# Mutating an antibody Fv against ribosomal protein bL9

Our target is large ribosomal subunit protein bL9 (rplI) from Lachnospira eligens.

Target sequence: MDVILLEDVKTLGKKGQIVKINDGYARNYVLPKKLGIEATAKNLNDLKLARKREEKEAAEELAAAKELAAKIKECTVTVSMKTGEGGRTFGTVSTKEVAEEAKKQLGLDIDKKKMKLDVPIKALGNYIIQIKLHKDVTAELTVKVVEK

Starting Fv, with VH and VL each numbered sequentially: VH: EVQLVESGGGLVQPGRSLRLSCTASGFTFSDHYMDWVRQAPGKGLEWVAEIRDKARYYTTYYAESVKGRFTISRDDSKSIVYLQMNSLRTEDTALYYCARGYSTSWYRYFDYWGKGTTVTVSS VL: DIQMTQSPSSVSASVGDRVTITCRASQSISSYLNWYQQKPGKAPKLLIYAASSLQSGVPSRFSGSGSGTDFTLTISSLQPEDFASYFCQQSYDTPYTFGGGTKVEME

Here is the predicted structure of the unmutated complex.
Amino acid sequence: MDVILLEDVKTLGKKGQIVKINDGYARNYVLPKKLGIEATAKNLNDLKLARKREEKEAAEELAAAKELAAKIKECTVTVSMKTGEGGRTFGTVSTKEVAEEAKKQLGLDIDKKKMKLDVPIKALGNYIIQIKLHKDVTAELTVKVVEK
Amino acid sequence: EVQLVESGGGLVQPGRSLRLSCTASGFTFSDHYMDWVRQAPGKGLEWVAEIRDKARYYTTYYAESVKGRFTISRDDSKSIVYLQMNSLRTEDTALYYCARGYSTSWYRYFDYWGKGTTVTVSS
Amino acid sequence: DIQMTQSPSSVSASVGDRVTITCRASQSISSYLNWYQQKPGKAPKLLIYAASSLQSGVPSRFSGSGSGTDFTLTISSLQPEDFASYFCQQSYDTPYTFGGGTKVEME
Repeated sequence: MDVILLEDVKTLGKKGQIVKINDGYARNYVLPKKLGIEATAKNLNDLKLARKREEKEAAEELAAAKELAAKIKECTVTVSMKTGEGGRTFGTVSTKEVAEEAKKQLGLDIDKKKMKLDVPIKALGNYIIQIKLHKDVTAELTVKVVEK
Repeated sequence: EVQLVESGGGLVQPGRSLRLSCTASGFTFSDHYMDWVRQAPGKGLEWVAEIRDKARYYTTYYAESVKGRFTISRDDSKSIVYLQMNSLRTEDTALYYCARGYSTSWYRYFDYWGKGTTVTVSS
Repeated sequence: DIQMTQSPSSVSASVGDRVTITCRASQSISSYLNWYQQKPGKAPKLLIYAASSLQSGVPSRFSGSGSGTDFTLTISSLQPEDFASYFCQQSYDTPYTFGGGTKVEME
């Protein structure tokens, strides 16, 4: 019996694959456990349509992420640091602080866990923070660190 | 118990704005798509907008009749979905339902609906 | 956009009658069709998903059939609580679209 897998099955294959299995195994385990469905002409056409829809939606997600990255590239967020005698700075600017200021100043809801700093922000100046918006899209946010 | 409670409806003049809210409880909000569906008085159902979950990058979709004027958003920490409605027209007059979207590779449907909030756009 | 044409727009029926409502999609939507019931002053309620799958708690007198472009909702023996409006909805692709509805009313 040819079966379309509805989820990953370690001994059989990956979700969405068509596998040939013993009829008894299909009828007594795979189909009743909803691990797969019979590869009928109807179910194969449904699979084709579902994959078409998934491809379209993946393209839409990518396009939306690219649009957001283009918007972020033109943005600058300003963050303040305390300074002491001789202009010495205290501590570092965290991704949490950058995310908070980006929301306040720009209306951007950025997940701090998706932000990447190559070097800790310990001094005044301009920095670029990379933000992973999508598996294939990374945005660059300019952070201007100024004196309080 | 799954509950969806809409608020923010009212009477407004054409060209004005309203923001609808839908507060969700009784399920893992962050795992679901959320939708707005409207029904004009004495008319059928019209899908308005959908916002997907984090795994789908919070991607949004709109009916053509509202595209560019309405914005759907969500706050997963508060379990709230919003509909910002700008440049309202008389044809936007309807009861607005919040609906929970259930989606897998094979199934998509609205399995729970709120009671709705009424928007009346009149001069 | 996928257009959903639902017929009839209304039907007069008596308790015990068999009621059939049809829905046609402007293109193949496979089995991605849902049916909702709406009573006056109430929110819609999901009856059937994936063309023929009965939602939990829905009486077995409701059944759905069809795939591709042509779909049918059947109420095998109408009950007093079944006088309502019924809507089909394609869930294949955005914008999701509803049929125009069918009002089932007492004869």

Every structure here is a computed model, and every effect on binding is predicted from those models rather than measured.

## 1. VH positions 56 and 57

We begin in CDR-H2, with R to K at position 56 and Y to W at position 57. The arginine forms a salt bridge with target E61, and the tyrosine rests against target E61 and H134.

Bearing these substitutions, the binder is predicted to bind less strongly, so we keep the parent sequence. The tryptophan lies against target L133, H134 and K135, but the lysine hardly reaches E61, and VH K54 loses its bridge to target D111. The lost charge pairs may outweigh the new packing.

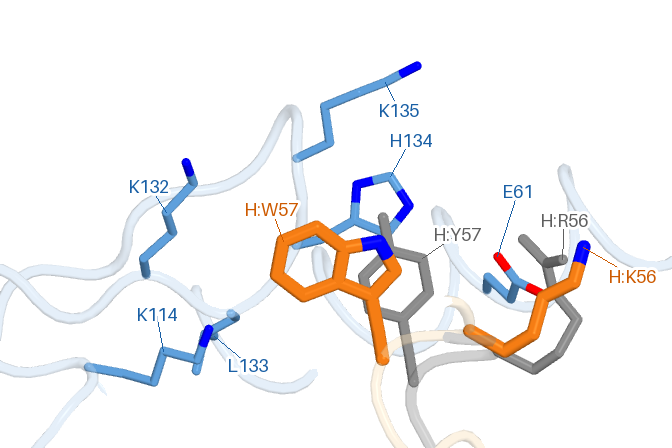
Here are VH R to K at position 56 and Y to W at position 57 near target E61 and H134, with old side chains gray, new ones orange and target residues blue. In every panel, a dashed line is a polar contact in that particular model; only those that persist from model to model count as bonds in the text.

## 2. VH positions 56 and 106

Now we pair R to K at position 56 with W to Y at position 106, in CDR-H3. The arginine bridges to target E61, while the tryptophan touches target L6, I37, D46 and L47.

This mutant should bind much as the parent sequence does, and we leave it behind. Tyrosine keeps those neighbors and adds hydrogen bonds to target N43 and D46, perhaps offsetting the bridge that lysine again fails to make.

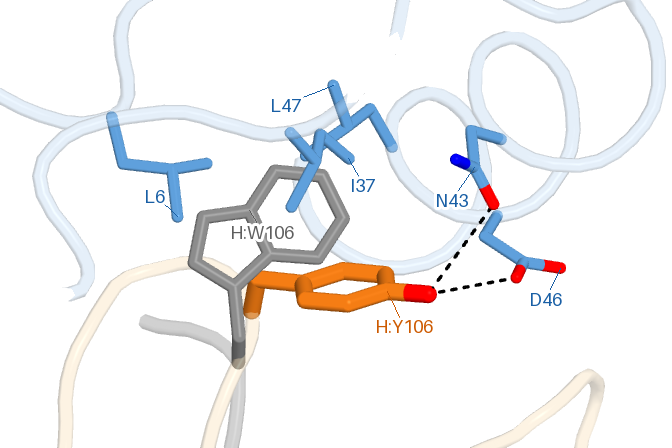
VH W to Y at position 106 appears with target L6, I37, N43, D46 and L47.

## 3. VH positions 53 and 102, VL position 31

Next come VH D to N at position 53, VH Y to S at position 102, and VL S to Y at position 31. Only VL S31 has a steady partner, hydrogen bonding to target K42.

The prediction flags these mutations as possibly neutral for affinity, so the parent sequence stands. The new tyrosine leans on target K42 and D46 and hydrogen bonds to N43, but VH W106 loses some packing, plausibly an even trade. Neither mutated VH residue engages the target.

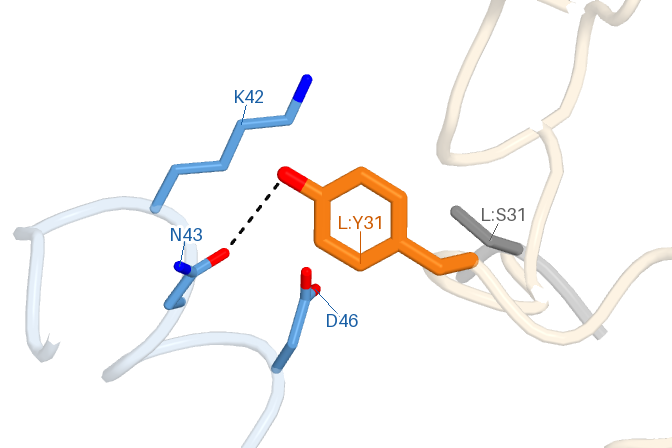
VL S to Y at position 31 is shown beside target K42, N43 and D46.

## 4. VH position 106, VL positions 31 and 91

Consider VH W to R at position 106, VL S to W at position 31, and VL S to D at position 91. The old tryptophan covers target L6, I37, D46 and L47. VL S31 bonds to target K42, and the VL S91 backbone to target R53.

Adding these mutations should make binding tighter, and this becomes our parent sequence. The pose shifts. VH R106 has no steady partner, while VL W31, in CDR-L1, takes over target D46 and L47 and reaches A50. VL D91 keeps the backbone bond, and VH R52 and K54 gain bridges to target E60 and D109. Moving the large ring between loops may seat the Fv better along the target helix, though we cannot credit any one mutation.

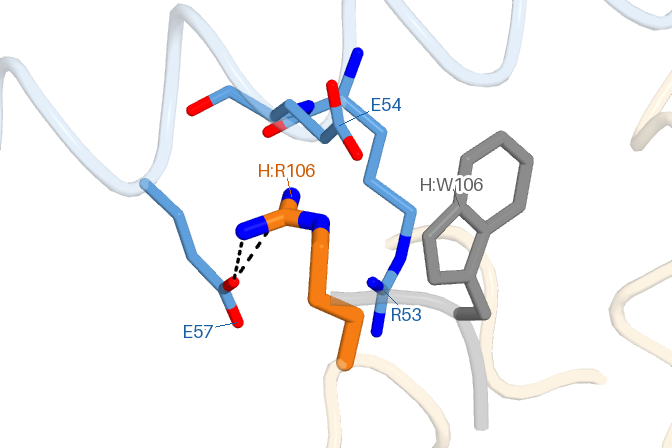
With the old binder laid onto the new pose, we see VH W to R at position 106 and target R53, E54 and E57.

## 5. VH positions 56 and 57

In this pose, we revisit R to K at position 56 and Y to W at position 57. The arginine still bridges to target E61. The tyrosine now touches target E61, A64, A65, L68 and L133, and bonds to the L133 backbone.

Carrying this pair, the binder is expected to be about as strong as the parent sequence, which stays. Tryptophan keeps the backbone bond and trades target E61 and A64 for I110, while lysine touches E61 without bridging. This largely hydrophobic patch seems to accept either ring.

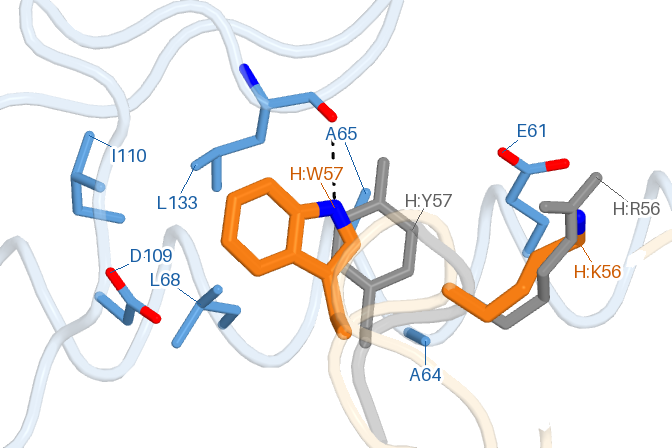
VH R to K at position 56 and Y to W at position 57 appear with target E61, L68, I110 and L133.

## 6. VH position 57, VL position 53

Here VH Y to W at position 57, on that same patch, comes with VL S to E at position 53, a CDR-L2 site without a steady contact.

With these substitutions, predicted binding strength is essentially unchanged, and neither is kept. Tryptophan holds target A65, L68 and L133, while the glutamate only grazes target K34, probably too lightly to matter.

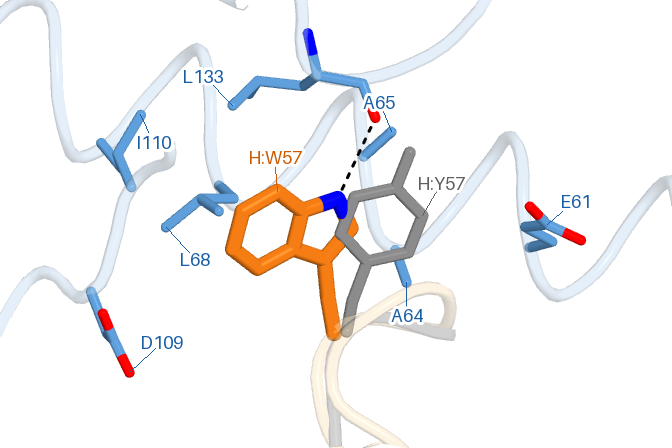
We see VH Y to W at position 57 among target A65, L68 and L133.

## 7. VH positions 53, 56 and 102

We now take D to N at position 53, R to N at position 56, and Y to S at position 102. Only the arginine has a stable partner, target E61.

This mutant should bind about as avidly as the parent sequence, which we retain. VH N56 scarcely meets target E61, and the other two remain unengaged. That salt bridge therefore looks dispensable in this pose.

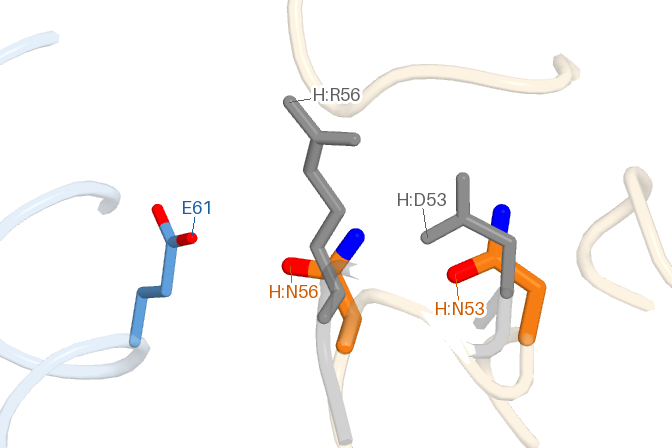
VH D to N at position 53 and R to N at position 56 are drawn with target E61.

## 8. VH positions 56 and 57, VL positions 52 and 94

VH R to K at position 56 and Y to W at position 57 return, joined by VL S to D at position 52 and T to K at position 94. The old VH residues meet target E61 and the hydrophobic patch; neither VL residue has a lasting contact.

The prediction flags a possible slight affinity gain, and all four carry forward. VL K94, in CDR-L3, bridges to target E57 and E60, although VH R52 and Y61 let go of E60. VH K56 bridges to target E61, VH W57 nestles against target L68, I110 and L133, and VL D52 stays free. Since the VH pair alone is neutral in mutant 5, the lysine facing two glutamates is a plausible contributor, but it is never tested alone.

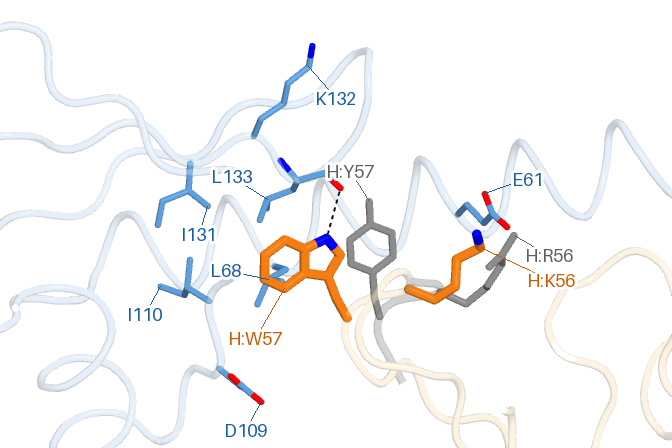
VH R to K at position 56 and Y to W at position 57 are shown with target E61, L68, I110, I131 and L133.

## 9. VH position 56

What about K to Y at position 56? The lysine currently lies against target E61 and pairs with its charge.

Adding this mutation should make little difference to binding, so lysine stays. Tyrosine touches target E61 and bonds to its backbone, while neighboring VH W57 rearranges and loses its bond to target L133. Again, a positive charge here seems optional.

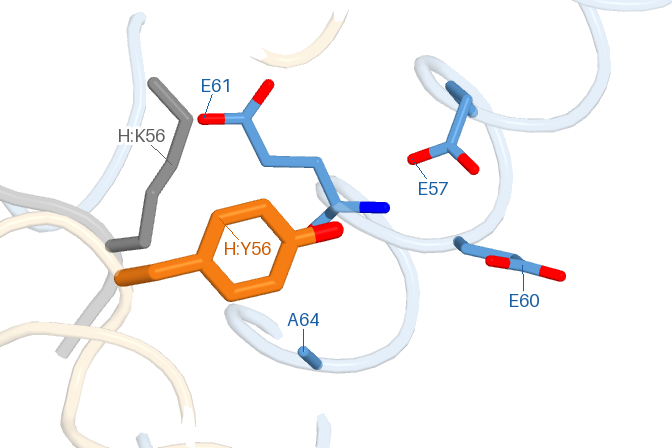
VH K to Y at position 56 appears with target E57, E60, E61 and A64.

## 10. VH positions 55 and 102

Next are A to D at position 55 and Y to S at position 102. Neither old residue touches the target consistently.

Carrying both, the binder is predicted to match the parent sequence, and we move on without them. The aspartate merely brushes target K114 and the serine finds no partner, which probably explains the tie.

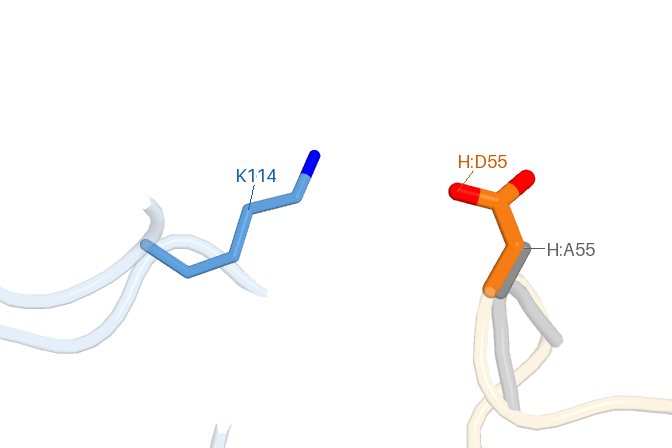
VH A to D at position 55 is drawn with target K114.

## 11. VH position 106, VL position 93

Now we make VH R to K at position 106 and VL D to E at position 93. The arginine's backbone now bonds to target R53, and the aspartate bridges to target K56.

Bearing these substitutions, the binder has about the same predicted strength, so the parent sequence remains. Both interactions survive, as we might expect when the backbone and charges are preserved.

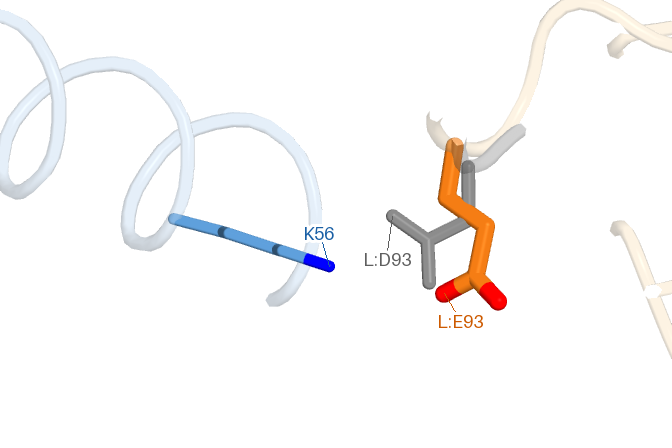
VL D to E at position 93 appears beside target K56.

## 12. VH position 106, VL position 53

This time VH R to K at position 106 accompanies VL S to E at position 53. The arginine has its backbone bond to target R53; the serine has no steady partner.

This mutant should bind slightly more avidly, and it becomes the parent sequence. Lysine keeps the backbone bond, and the glutamate bridges to target K34. That bridge may explain the gain, but each mutation has also appeared in a neutral mutant, so context seems to matter.

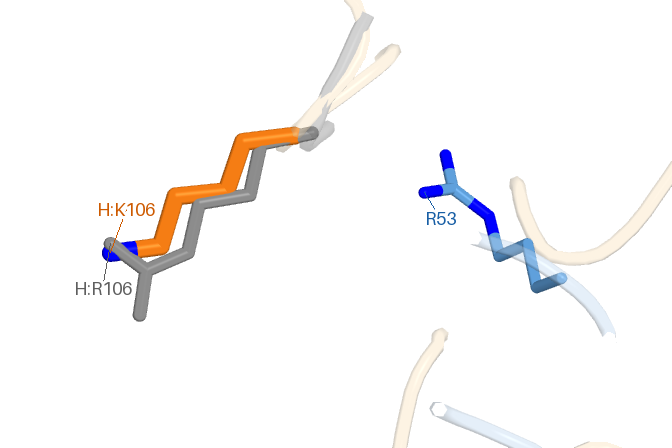
VH R to K at position 106 is shown with target R53.

## 13. VL position 92

In CDR-L3, we try Y to D at position 92. The tyrosine lies against target L49 and R53, bonds to the L49 backbone, and uses its own backbone to bond to R53.

The prediction flags a large affinity loss, so tyrosine stays. Aspartate bridges to target R53, but the ring's contacts disappear, the pose shifts, and VH R108 approaches the like-charged target R53. A charge pair apparently cannot replace this aromatic anchor.

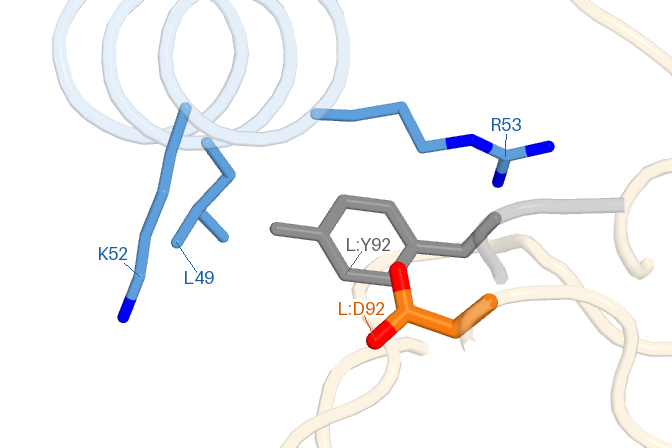
VL Y to D at position 92 appears with target L49, K52 and R53.

## 14. VL position 30

In CDR-L1, we try S to H at position 30. The serine sits against target D46 and bonds to its backbone.

Adding this mutation should make binding far weaker, so we keep serine. Histidine preserves those contacts, adds another bond to target D46 and reaches L49 and A50. Its local contacts do not explain the loss. Its bulk may disturb the fit elsewhere, since VH K54, W57 and S105 each lose some packing.

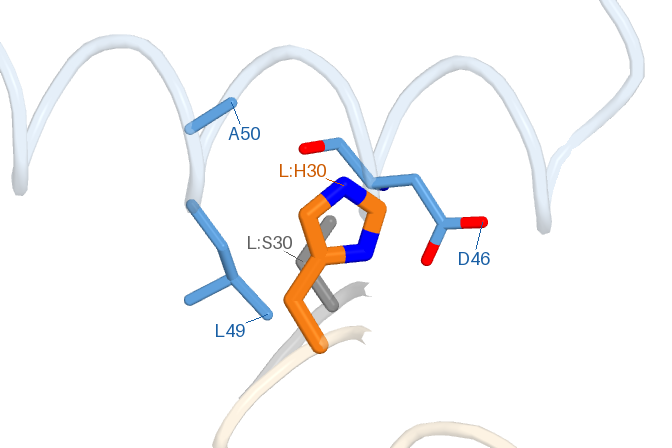
VL S to H at position 30 is drawn with target D46, L49 and A50.

## What this target wants

Our best design is mutant 12, predicted to bind far better than the starting Fv.

Its sequence is: VH: EVQLVESGGGLVQPGRSLRLSCTASGFTFSDHYMDWVRQAPGKGLEWVAEIRDKAKWYTTYYAESVKGRFTISRDDSKSIVYLQMNSLRTEDTALYYCARGYSTSKYRYFDYWGKGTTVTVSS VL: DIQMTQSPSSVSASVGDRVTITCRASQSISWYLNWYQQKPGKAPKLLIYAADELQSGVPSRFSGSGSGTDFTLTISSLQPEDFASYFCQQDYDKPYTFGGGTKVEME

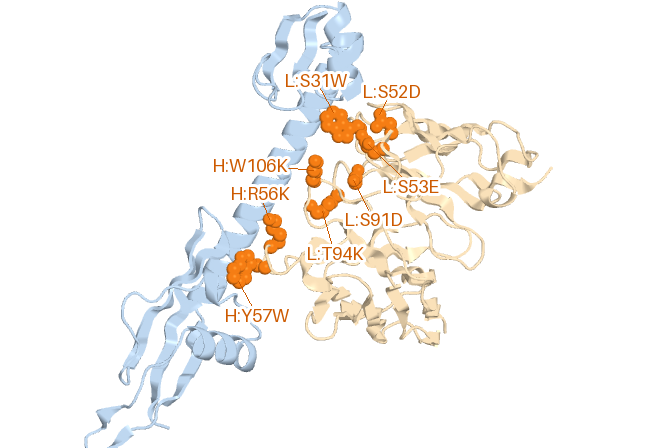
The whole final complex shows the target in pale blue and the binder in pale orange, with side chains that differ from the start as orange spheres.

Along the target helix from D46 to R53, the predictions favor a small serine at VL 30, tryptophan at VL 31 and tyrosine at VL 92, with backbone bonds from CDR-L3 and CDR-H3 holding target R53. They also favor an aromatic ring at VH 57, against target L68 and L133.

Around these anchors, the favored design matches charges: VL K94 with target E57 and E60, VH R52 with target E57, VH K54 with target D109, VL E53 with target K34, and either acid at VL 93 with target K56. Because the gains come from combined mutations, individual credit remains uncertain. In this pose, VH 56 tolerates several side chains, and VH 106 accepts arginine or lysine.

Above all, the predictions argue against trading the VL 92 ring for aspartate or enlarging VL 30 to histidine, however attractive the new contacts look.